# Reshaping a nanobody against a 3-hydroxyacyl-ACP dehydratase

We start with a nanobody of 117 residues, set against a 3-hydroxyacyl-ACP dehydratase from an unclassified Motilimonas.

Target sequence, possibly a single domain of the protein: MTDYPELIHTKIINEHQAELSLTMPTSLRYFDGHFAASPILPGVAQIEFVMFYGRTVLLLDRTFAGMEVIKFQQLIKPDTQIQLDLKFDPSKSKLYFCYHSDQGLHASGRILLS

Starting nanobody: DVQLVESGGGVVQPGGSLRLSCVASGYSISLLATGWYRQAPGKEREKVAHITTDGETVYADSAKGRFTISRDESKNTVYLQMNSLRPEDTAAYYCRAVSVSSGVSYWGQGTLVTVSS

Modelled complex:
């Protein structure tokens, strides 16, 4: 079992913005028990990964303080190749995110940081 | 446990150069996203530059064109080459590492840089 996606490629746009190419391996612990024959990535895991990559790719040193405008449009299944776009607004202390693939938008929103 | 030790700070005149070093132990820097932060008296700590595990470099606007972040995996060391130093670069400089496996953050003790004539 692994705790995080496989990071295939990172594209740094500027000090606040990155585009990440990810795969969601079948060994990802969030698929265990959710759901047996049809594993689906939970929304909470999607948010946790945004925070994780904000720390590891953008080196944000801020604490989760809330979230807003969260939309989940399409499921993320094991072995899906997913793009995660991150943009931090330092003046508002908000981390914007968008998960998307060849099949379109999967999820989007913004995380309030303090 | 990861430990970070900075060195290379000192007093330098305007226009001068310094090279900061940050030696990591307890973990390979190939598995750490690493960066340099600074805190001037009376100001909040700010990021100056960082380098991802893939080697992508990122700079704050105040550092672009004057500072270069790099690393040497064989020495488990991250560097900040600071050129064309100005009095406003005077600060305590801190090394930070973030584990790409756990997301846990580690900080060095800091090294003081003073730019004055």
């Amino acid at each position: 079992m692994t705790d995080y996606p496989e990071l295939i490629h990172t594209k740094i746009i500027n000090e606040h913005q990155a585009e990440l190419s990810l795969t969601m391996p079948t060994s990802l612990r969030y698929f265990d028990g959710h759901f047996a024959a049809s594993p689906i990535l939970p929304g909470v895991a999607q948010i946790e990964f945004v925070m994780f990559y904000g720390r590891t790719v953008l080196l944000l040193d801020r604490t989760f303080a809330g979230m807003e405008v969260i939309k989940f449009q399409q499921l993320i299944k094991p072995d899906t190749q997913i793009q995660l776009d991150l943009k931090f607004d330092p003046s508002k202390s908000k981390l914007y995110f968008c998960y998307h693939s060849d099949q379109g938008l999967h999820a989007s929103g913004r995380i309030l940081l303090s | 446990d990861v430990q970070l030790v900075e060195s290379g700070g000192g007093v330098v005149q305007p226009g001068g150069s310094l090279r900061l070093s940050c030696v990591a132990s307890g973990y390979s820097i190939s598995l750490l996203a690493t960066g340099w932060y600074r805190q001037a008296p009376g100001k909040e700590r700010e990021k100056v530059a960082h380098i991802t595990t893939d080697g992508e470099t990122v700079y704050a606007d105040s550092a672009k064109g004057r500072f270069t972040i790099s690393r040497d995996e064989s020495k488990n060391t991250v560097y900040l080459q600071m050129n064309s130093l100005r009095p406003e670069d005077t600060a305590a400089y801190y090394c930070r590492a973030v584990s790409v496996s756990s997301g846990v953050s580690y900080w060095g003790q800091g090294t003081l840089v003073t730019v004055s004539s």

Numbering runs sequentially along each chain, with no antibody scheme. Every structure and every change in binding here is a computational prediction, and none has been measured.

The nanobody sits over the end of a target helix, around R55 to L58, and the loop that follows, L59 to D61. Its Y37, K47, H50, R96 and G103 hydrogen-bond to the backbone of this stretch, while its R45 and R96 form salt bridges with target D61. In CDR3, V98 and V100 rest on the helix. In CDR2, E56 and V58 reach target I12, on a nearby strand.

Each round makes replacements in the baseline, the best design so far, and is compared with it.

## Round 1: V58A and S101P

Together, V58A in CDR2 and S101P in CDR3 are predicted to be harmless, and the baseline stays. Valine packs against target I12 and E15, whereas alanine reaches only E15. Proline, like serine, just grazes target Y4 and F52. Binder D61 also no longer lies close to the like-charged target E15, which may offset the lost packing.

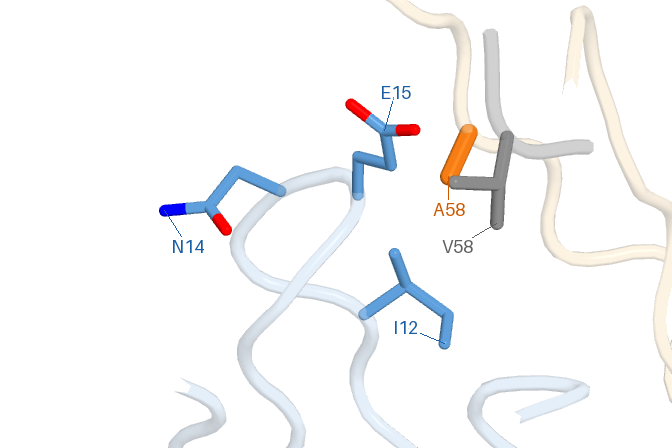
V58A beside target I12, N14 and E15, with the old side chain in gray, the new one in orange and target residues in blue. The close-ups each come from a single predicted structure, whose polar contacts are dashed; the text follows the consensus of the predictions, so the two can differ.

## Round 2: S101M

S101M ranks worse and is dropped. Serine brushes target Y4 and F52, and methionine brushes only Y4. A long, greasy side chain may be a burden where it finds nothing to pack against, but such faint contacts explain little.

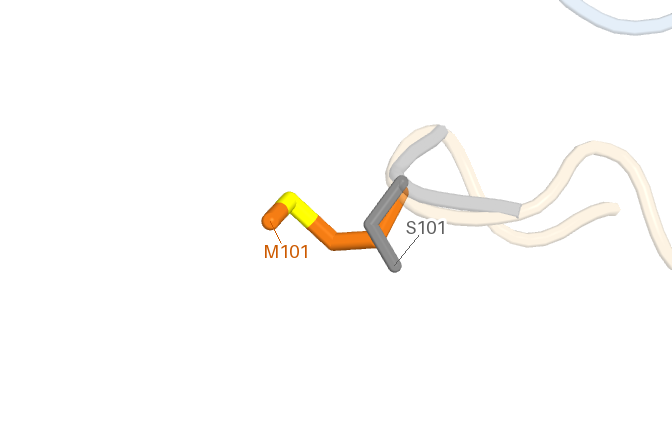
S101M, with no target residue near enough to be drawn.

## Round 3: V58K and G103D

The design carrying V58K in CDR2 and G103D in CDR3 ranks far worse, and we leave it behind. It has no reliable placement on the target, so there are no new contacts to read. Lysine puts a charge where valine touches target I12, and aspartate adds one where glycine's backbone bonds to target R55. Either could be responsible.

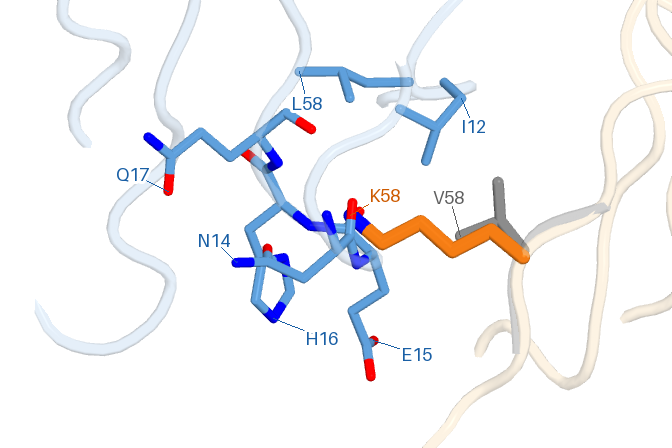
V58K laid onto the earlier design's pose, near target I12, N14, E15 and L58.

## Round 4: D54N and V98E

Combining D54N in CDR2 with V98E in CDR3 is predicted to be harmful, so neither stays. Position 54 skims target T10 before and after. Glutamate keeps valine's packing on target R55 and T56 and adds a salt bridge to R55, while binder R96 gains packing on target L59. Partly burying a charge may cost more than the bridge repays, though we cannot separate the two replacements.

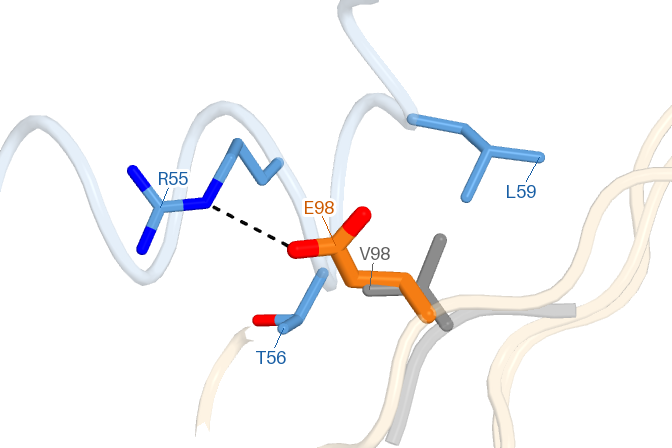
V98E with target R55, T56 and L59.

## Round 5: V58T

V58T ranks far worse and is discarded. Threonine is almost the shape of valine, with a hydroxyl in place of a methyl, yet the complex can no longer be modelled with confidence. Alanine is tolerated here in round 1, so I infer that polarity beside target I12 is more troublesome than lost bulk.

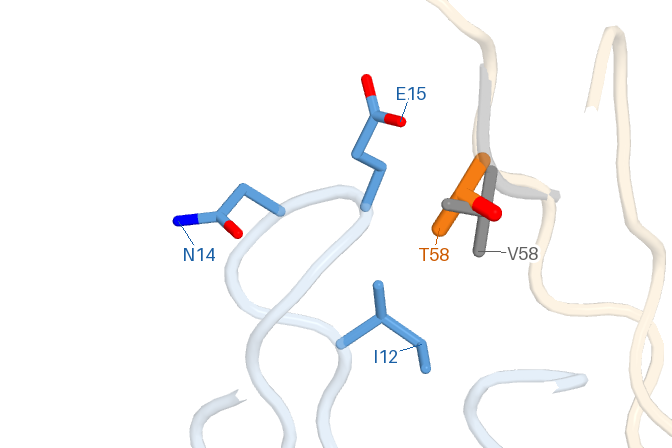
V58T laid onto the earlier design's pose, beside target I12, N14 and E15.

## Round 6: A33Y

In CDR1, A33Y is predicted to be very harmful, and alanine stays. The small methyl group lies just within reach of target T56 and L59. With tyrosine no dependable binding pose emerges, plausibly because the gap cannot hold an aromatic ring.

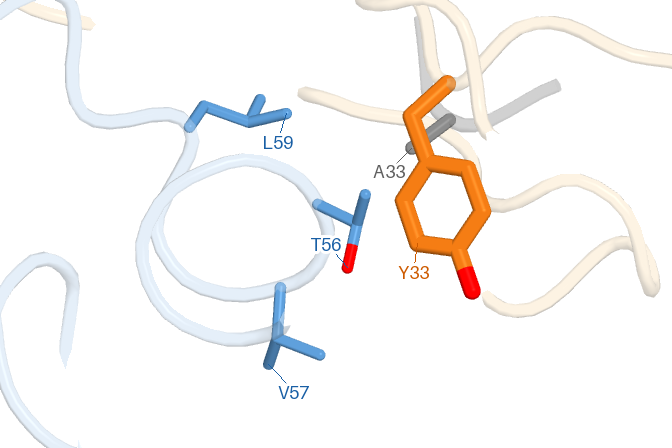
A33Y with target T56, V57 and L59.

## Round 7: D54L

D54L, in CDR2, ranks about level with the baseline and is not adopted. Aspartate hardly meets target T10, whereas leucine packs on target L7 and H9, and binder A33 settles against target T56. The added contacts bring no predicted gain, perhaps because they lie at the rim of the site.

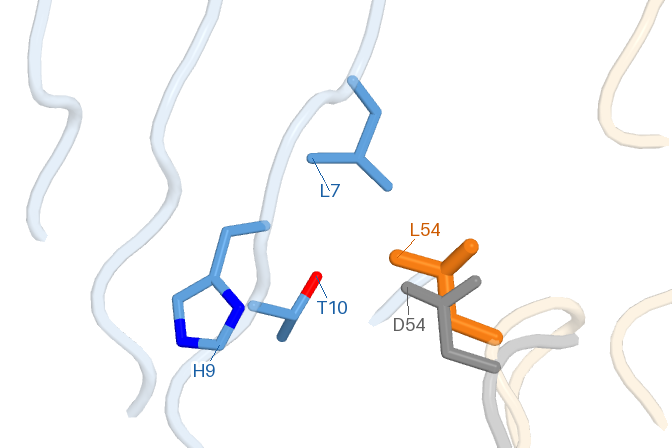
D54L among target L7, H9 and T10.

## Round 8: G103W

With G103W in CDR3, the design ranks far worse and is set aside. Tryptophan keeps the backbone hydrogen bond to target R55 and packs on target M51, F52 and R55. Binder A33 gains contact with target T56, and binder D54 bonds to target T10. But binder E56 comes off target I12, and binder V98 comes off target T56. The ring seems to make room for itself by disturbing existing packing, and the loop may also need glycine's flexibility.

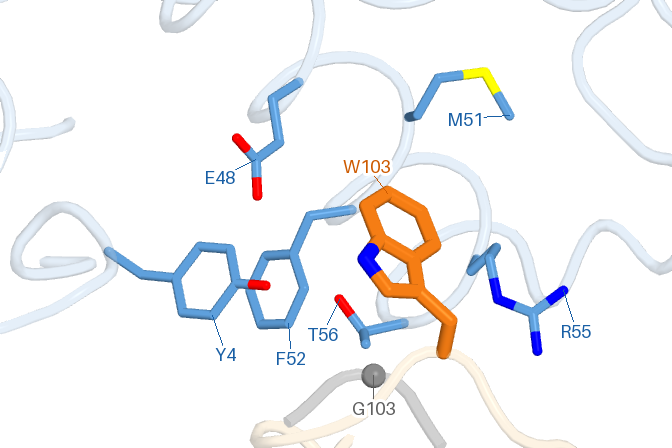
G103W near target M51, F52, R55 and T56.

## Round 9: E56N

E56N, in CDR2, ranks better and becomes the baseline. Asparagine packs on target I12 just as glutamate does, and binder V98 picks up target L59. A reasonable reading is that a neutral amide is easier to hold against a hydrophobic isoleucine than a charged carboxylate, which is costly to strip of water.

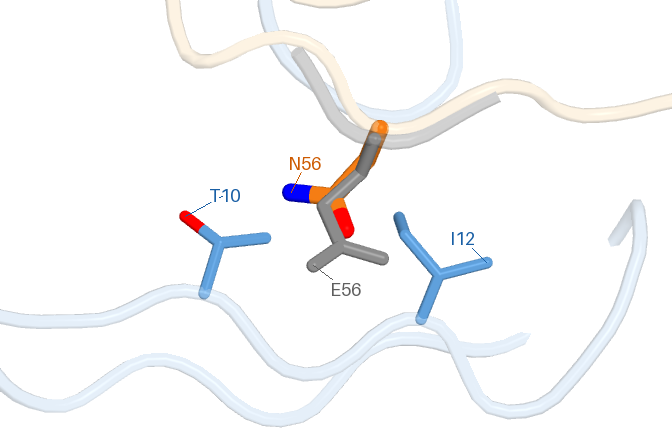
E56N next to target T10 and I12.

## Round 10: V58A

Made alone, V58A is predicted to be harmless, and we keep valine. Alanine again gives up target I12, and binder V98 loses target L59. In exchange, binder A33 packs on L59, the backbone of binder A60 bonds to target E15, and binder D61 is no longer close to E15's like charge. These shifts appear to cancel.

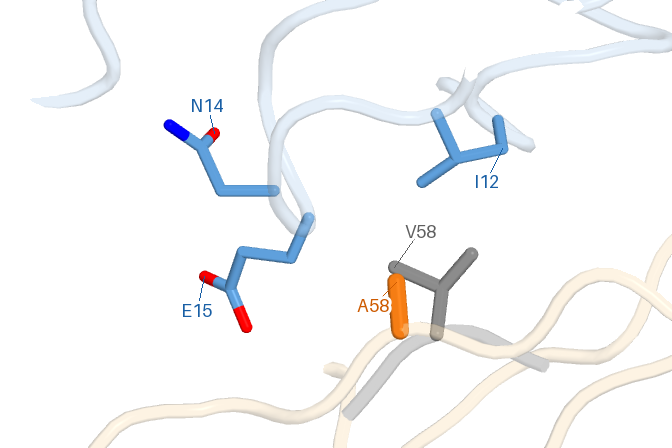
V58A with target I12, N14 and E15.

## Round 11: S101A

S101A ranks much the same, so serine remains. Both residues make only glancing contact with target Y4, and the hydroxyl appears dispensable. Compact side chains seem to be tolerated at this CDR3 position, where the longer methionine is not.

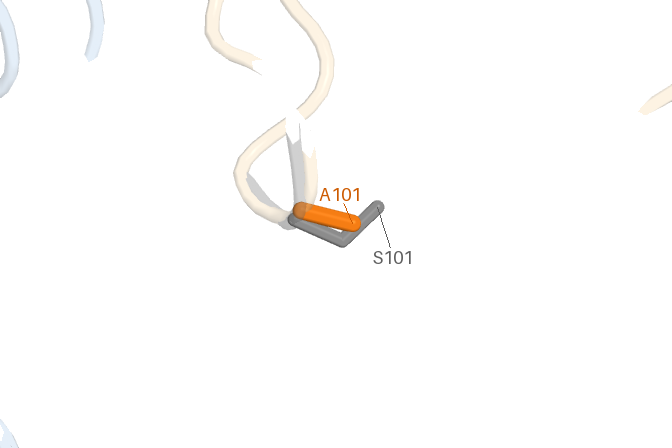
S101A, with no target residue within drawing range.

## Round 12: N56Q and S102T

The pair N56Q in CDR2 and S102T in CDR3 is predicted to be helpful, and both enter the baseline. Glutamine, a methylene longer than asparagine, still packs on target I12 and now hydrogen-bonds to the backbone of target T10 and I12. Binder T52 also comes to rest on I12. Threonine 102, like serine, only skims target Y4 and F52. The contacts point toward glutamine, but neither replacement is tested alone.

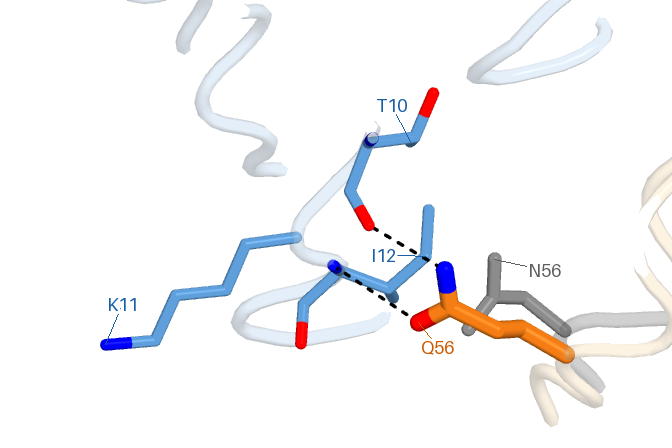
N56Q alongside target T10, K11 and I12.

## Round 13: V100A

Trimming CDR3 with V100A leaves the ranking essentially unchanged, and the baseline stands. In this model valine only lightly touches target F52 and T56, and alanine does likewise. The extra methyl groups appear to contribute little.

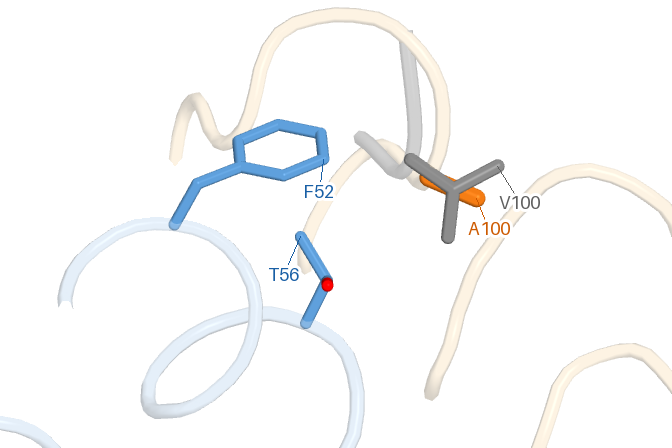
V100A near target F52 and T56.

## Round 14: T52I

T52I, in CDR2, ranks better, and we carry it forward. Threonine packs only on target I12, while isoleucine spans target T10, I12 and V57, joining strand to helix. Binder Q56 loses its hydrogen bond to I12, and binder V98 loses target L59. Filling this largely hydrophobic space with a larger nonpolar side chain seems to outweigh both losses.

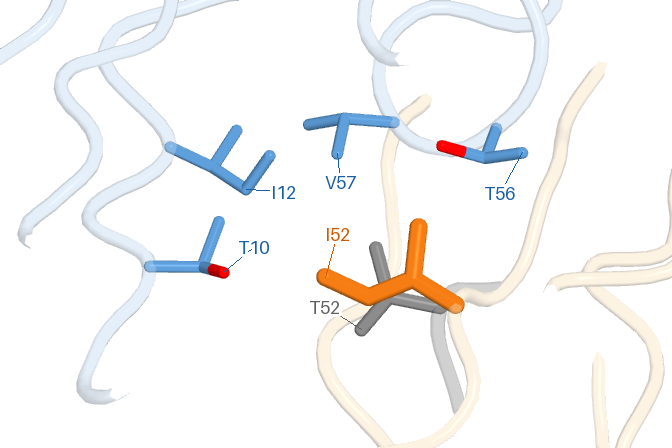
T52I among target T10, I12, T56 and V57.

## Round 15: S99Q and T102F

Enlarging CDR3 with S99Q and T102F ranks worse, and both are dropped. Serine 99 grazes target F52 and T56, and glutamine only T56. Phenylalanine adds target D3 and R55 to threonine's faint contacts with Y4 and F52, without packing firmly on any. Binder A33 gains target L59. These contacts do not explain the decline or show which replacement causes it.

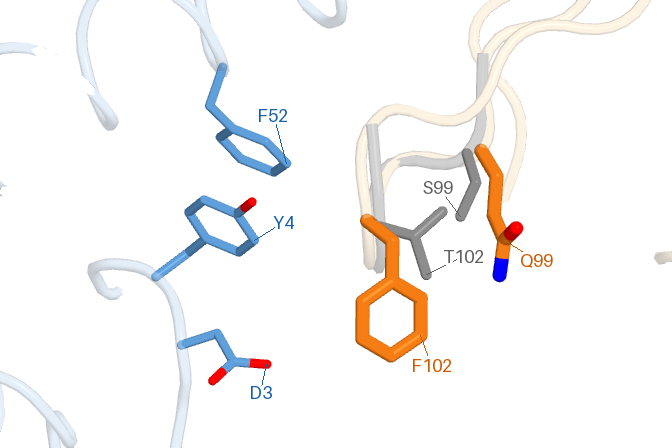
T102F and S99Q with target D3, Y4 and F52.

## Round 16: A33M and V100M

A33M in CDR1 with V100M in CDR3 is predicted to be strongly harmful, and the baseline holds. Methionine 33 adds target L59 to alanine's contact with T56. However, valine 100 packs on target T56 in this baseline, and its replacement only brushes it. Binder I52 also loses target V57. Crowding at 33 would fit the tyrosine result, though V100M may share the blame.

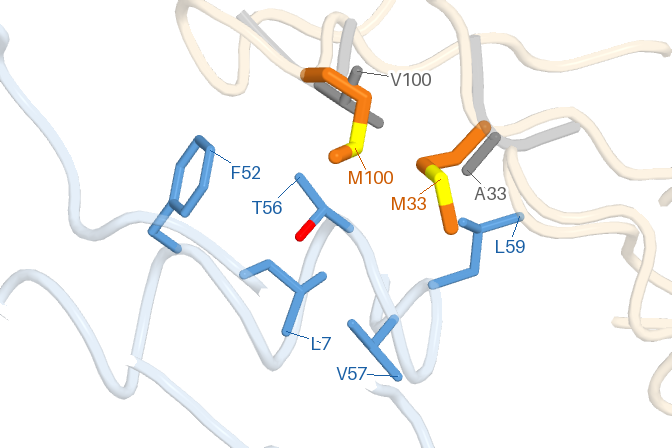
A33M and V100M around target F52, T56, V57 and L59.

## Round 17: T34S

In CDR1, T34S is predicted to be harmless and is not taken up. Threonine and serine both have only marginal contact with target L59, so removing a methyl changes little at the interface.

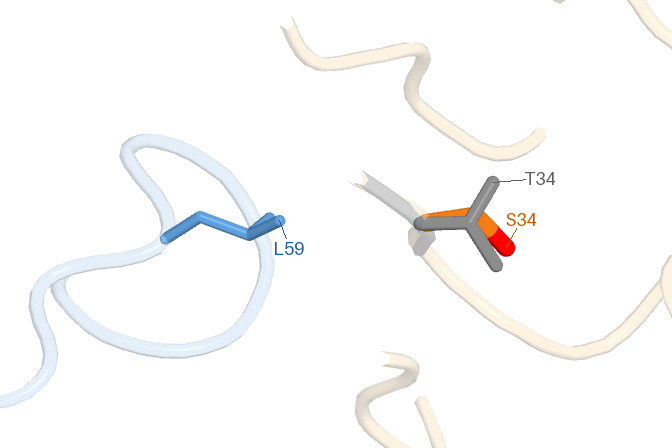
T34S near target L59.

## Round 18: I52K

I52K ranks far worse, and isoleucine stays. Lysine still lies along target T10 and I12 but misses V57. The effect reaches CDR3, where V98 loses target R55 and V100 loses target T56. A charged tip probably sits poorly in the hydrophobic space that isoleucine fills.

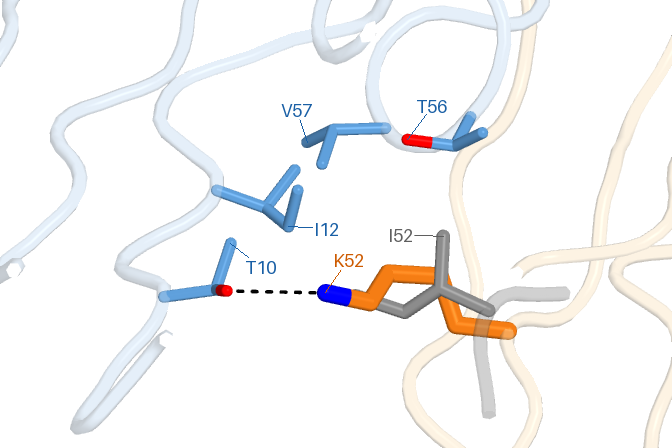
I52K with target T10, I12, T56 and V57.

## The final design and what the target wants

The best design is the one from round 14, carrying T52I, E56Q and S102T. It ranks far better than the start, and its interface is predicted with confidence.

Final sequence: DVQLVESGGGVVQPGGSLRLSCVASGYSISLLATGWYRQAPGKEREKVAHIITDGQTVYADSAKGRFTISRDESKNTVYLQMNSLRPEDTAAYYCRAVSVSTGVSYWGQGTLVTVSS

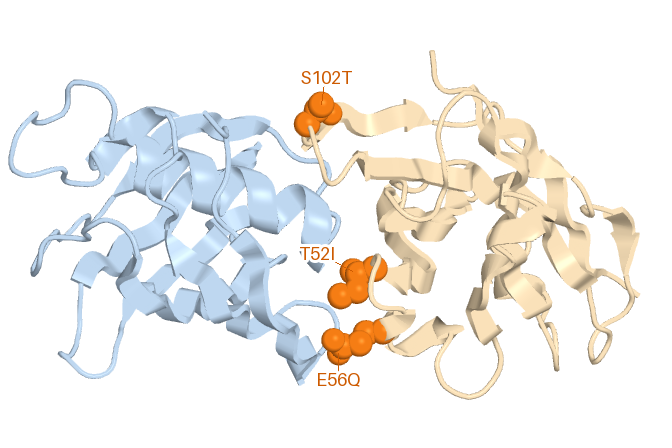
The whole final complex, with the target in pale blue, the binder in pale orange and side chains that differ from the start as orange spheres.

In the model, binder Y37, K47, H50, R96 and G103 still hydrogen-bond to the target backbone between R55 and L60, and binder R96 and W107 pack on target D61. Of these, only G103 is ever varied, so the others' importance is inferred from their contacts.

The clearest preferences lie in CDR2, around target T10, I12 and V57. The predictions favor a branched hydrophobic side chain at binder 52, a neutral amide at 56 and a small nonpolar residue, valine or alanine, at 58. They disfavor lysine at 52 and even a hydroxyl at 58.

Facing the target helix, the predictions favor staying compact, with alanine at binder 33, valine at 98 and glycine at 103. Binder positions 34, 54, 100 and 101 accept some replacements without gain. What to avoid, on this evidence, is bulk at 33 or in the tip of CDR3, and new charges where nonpolar side chains already pack.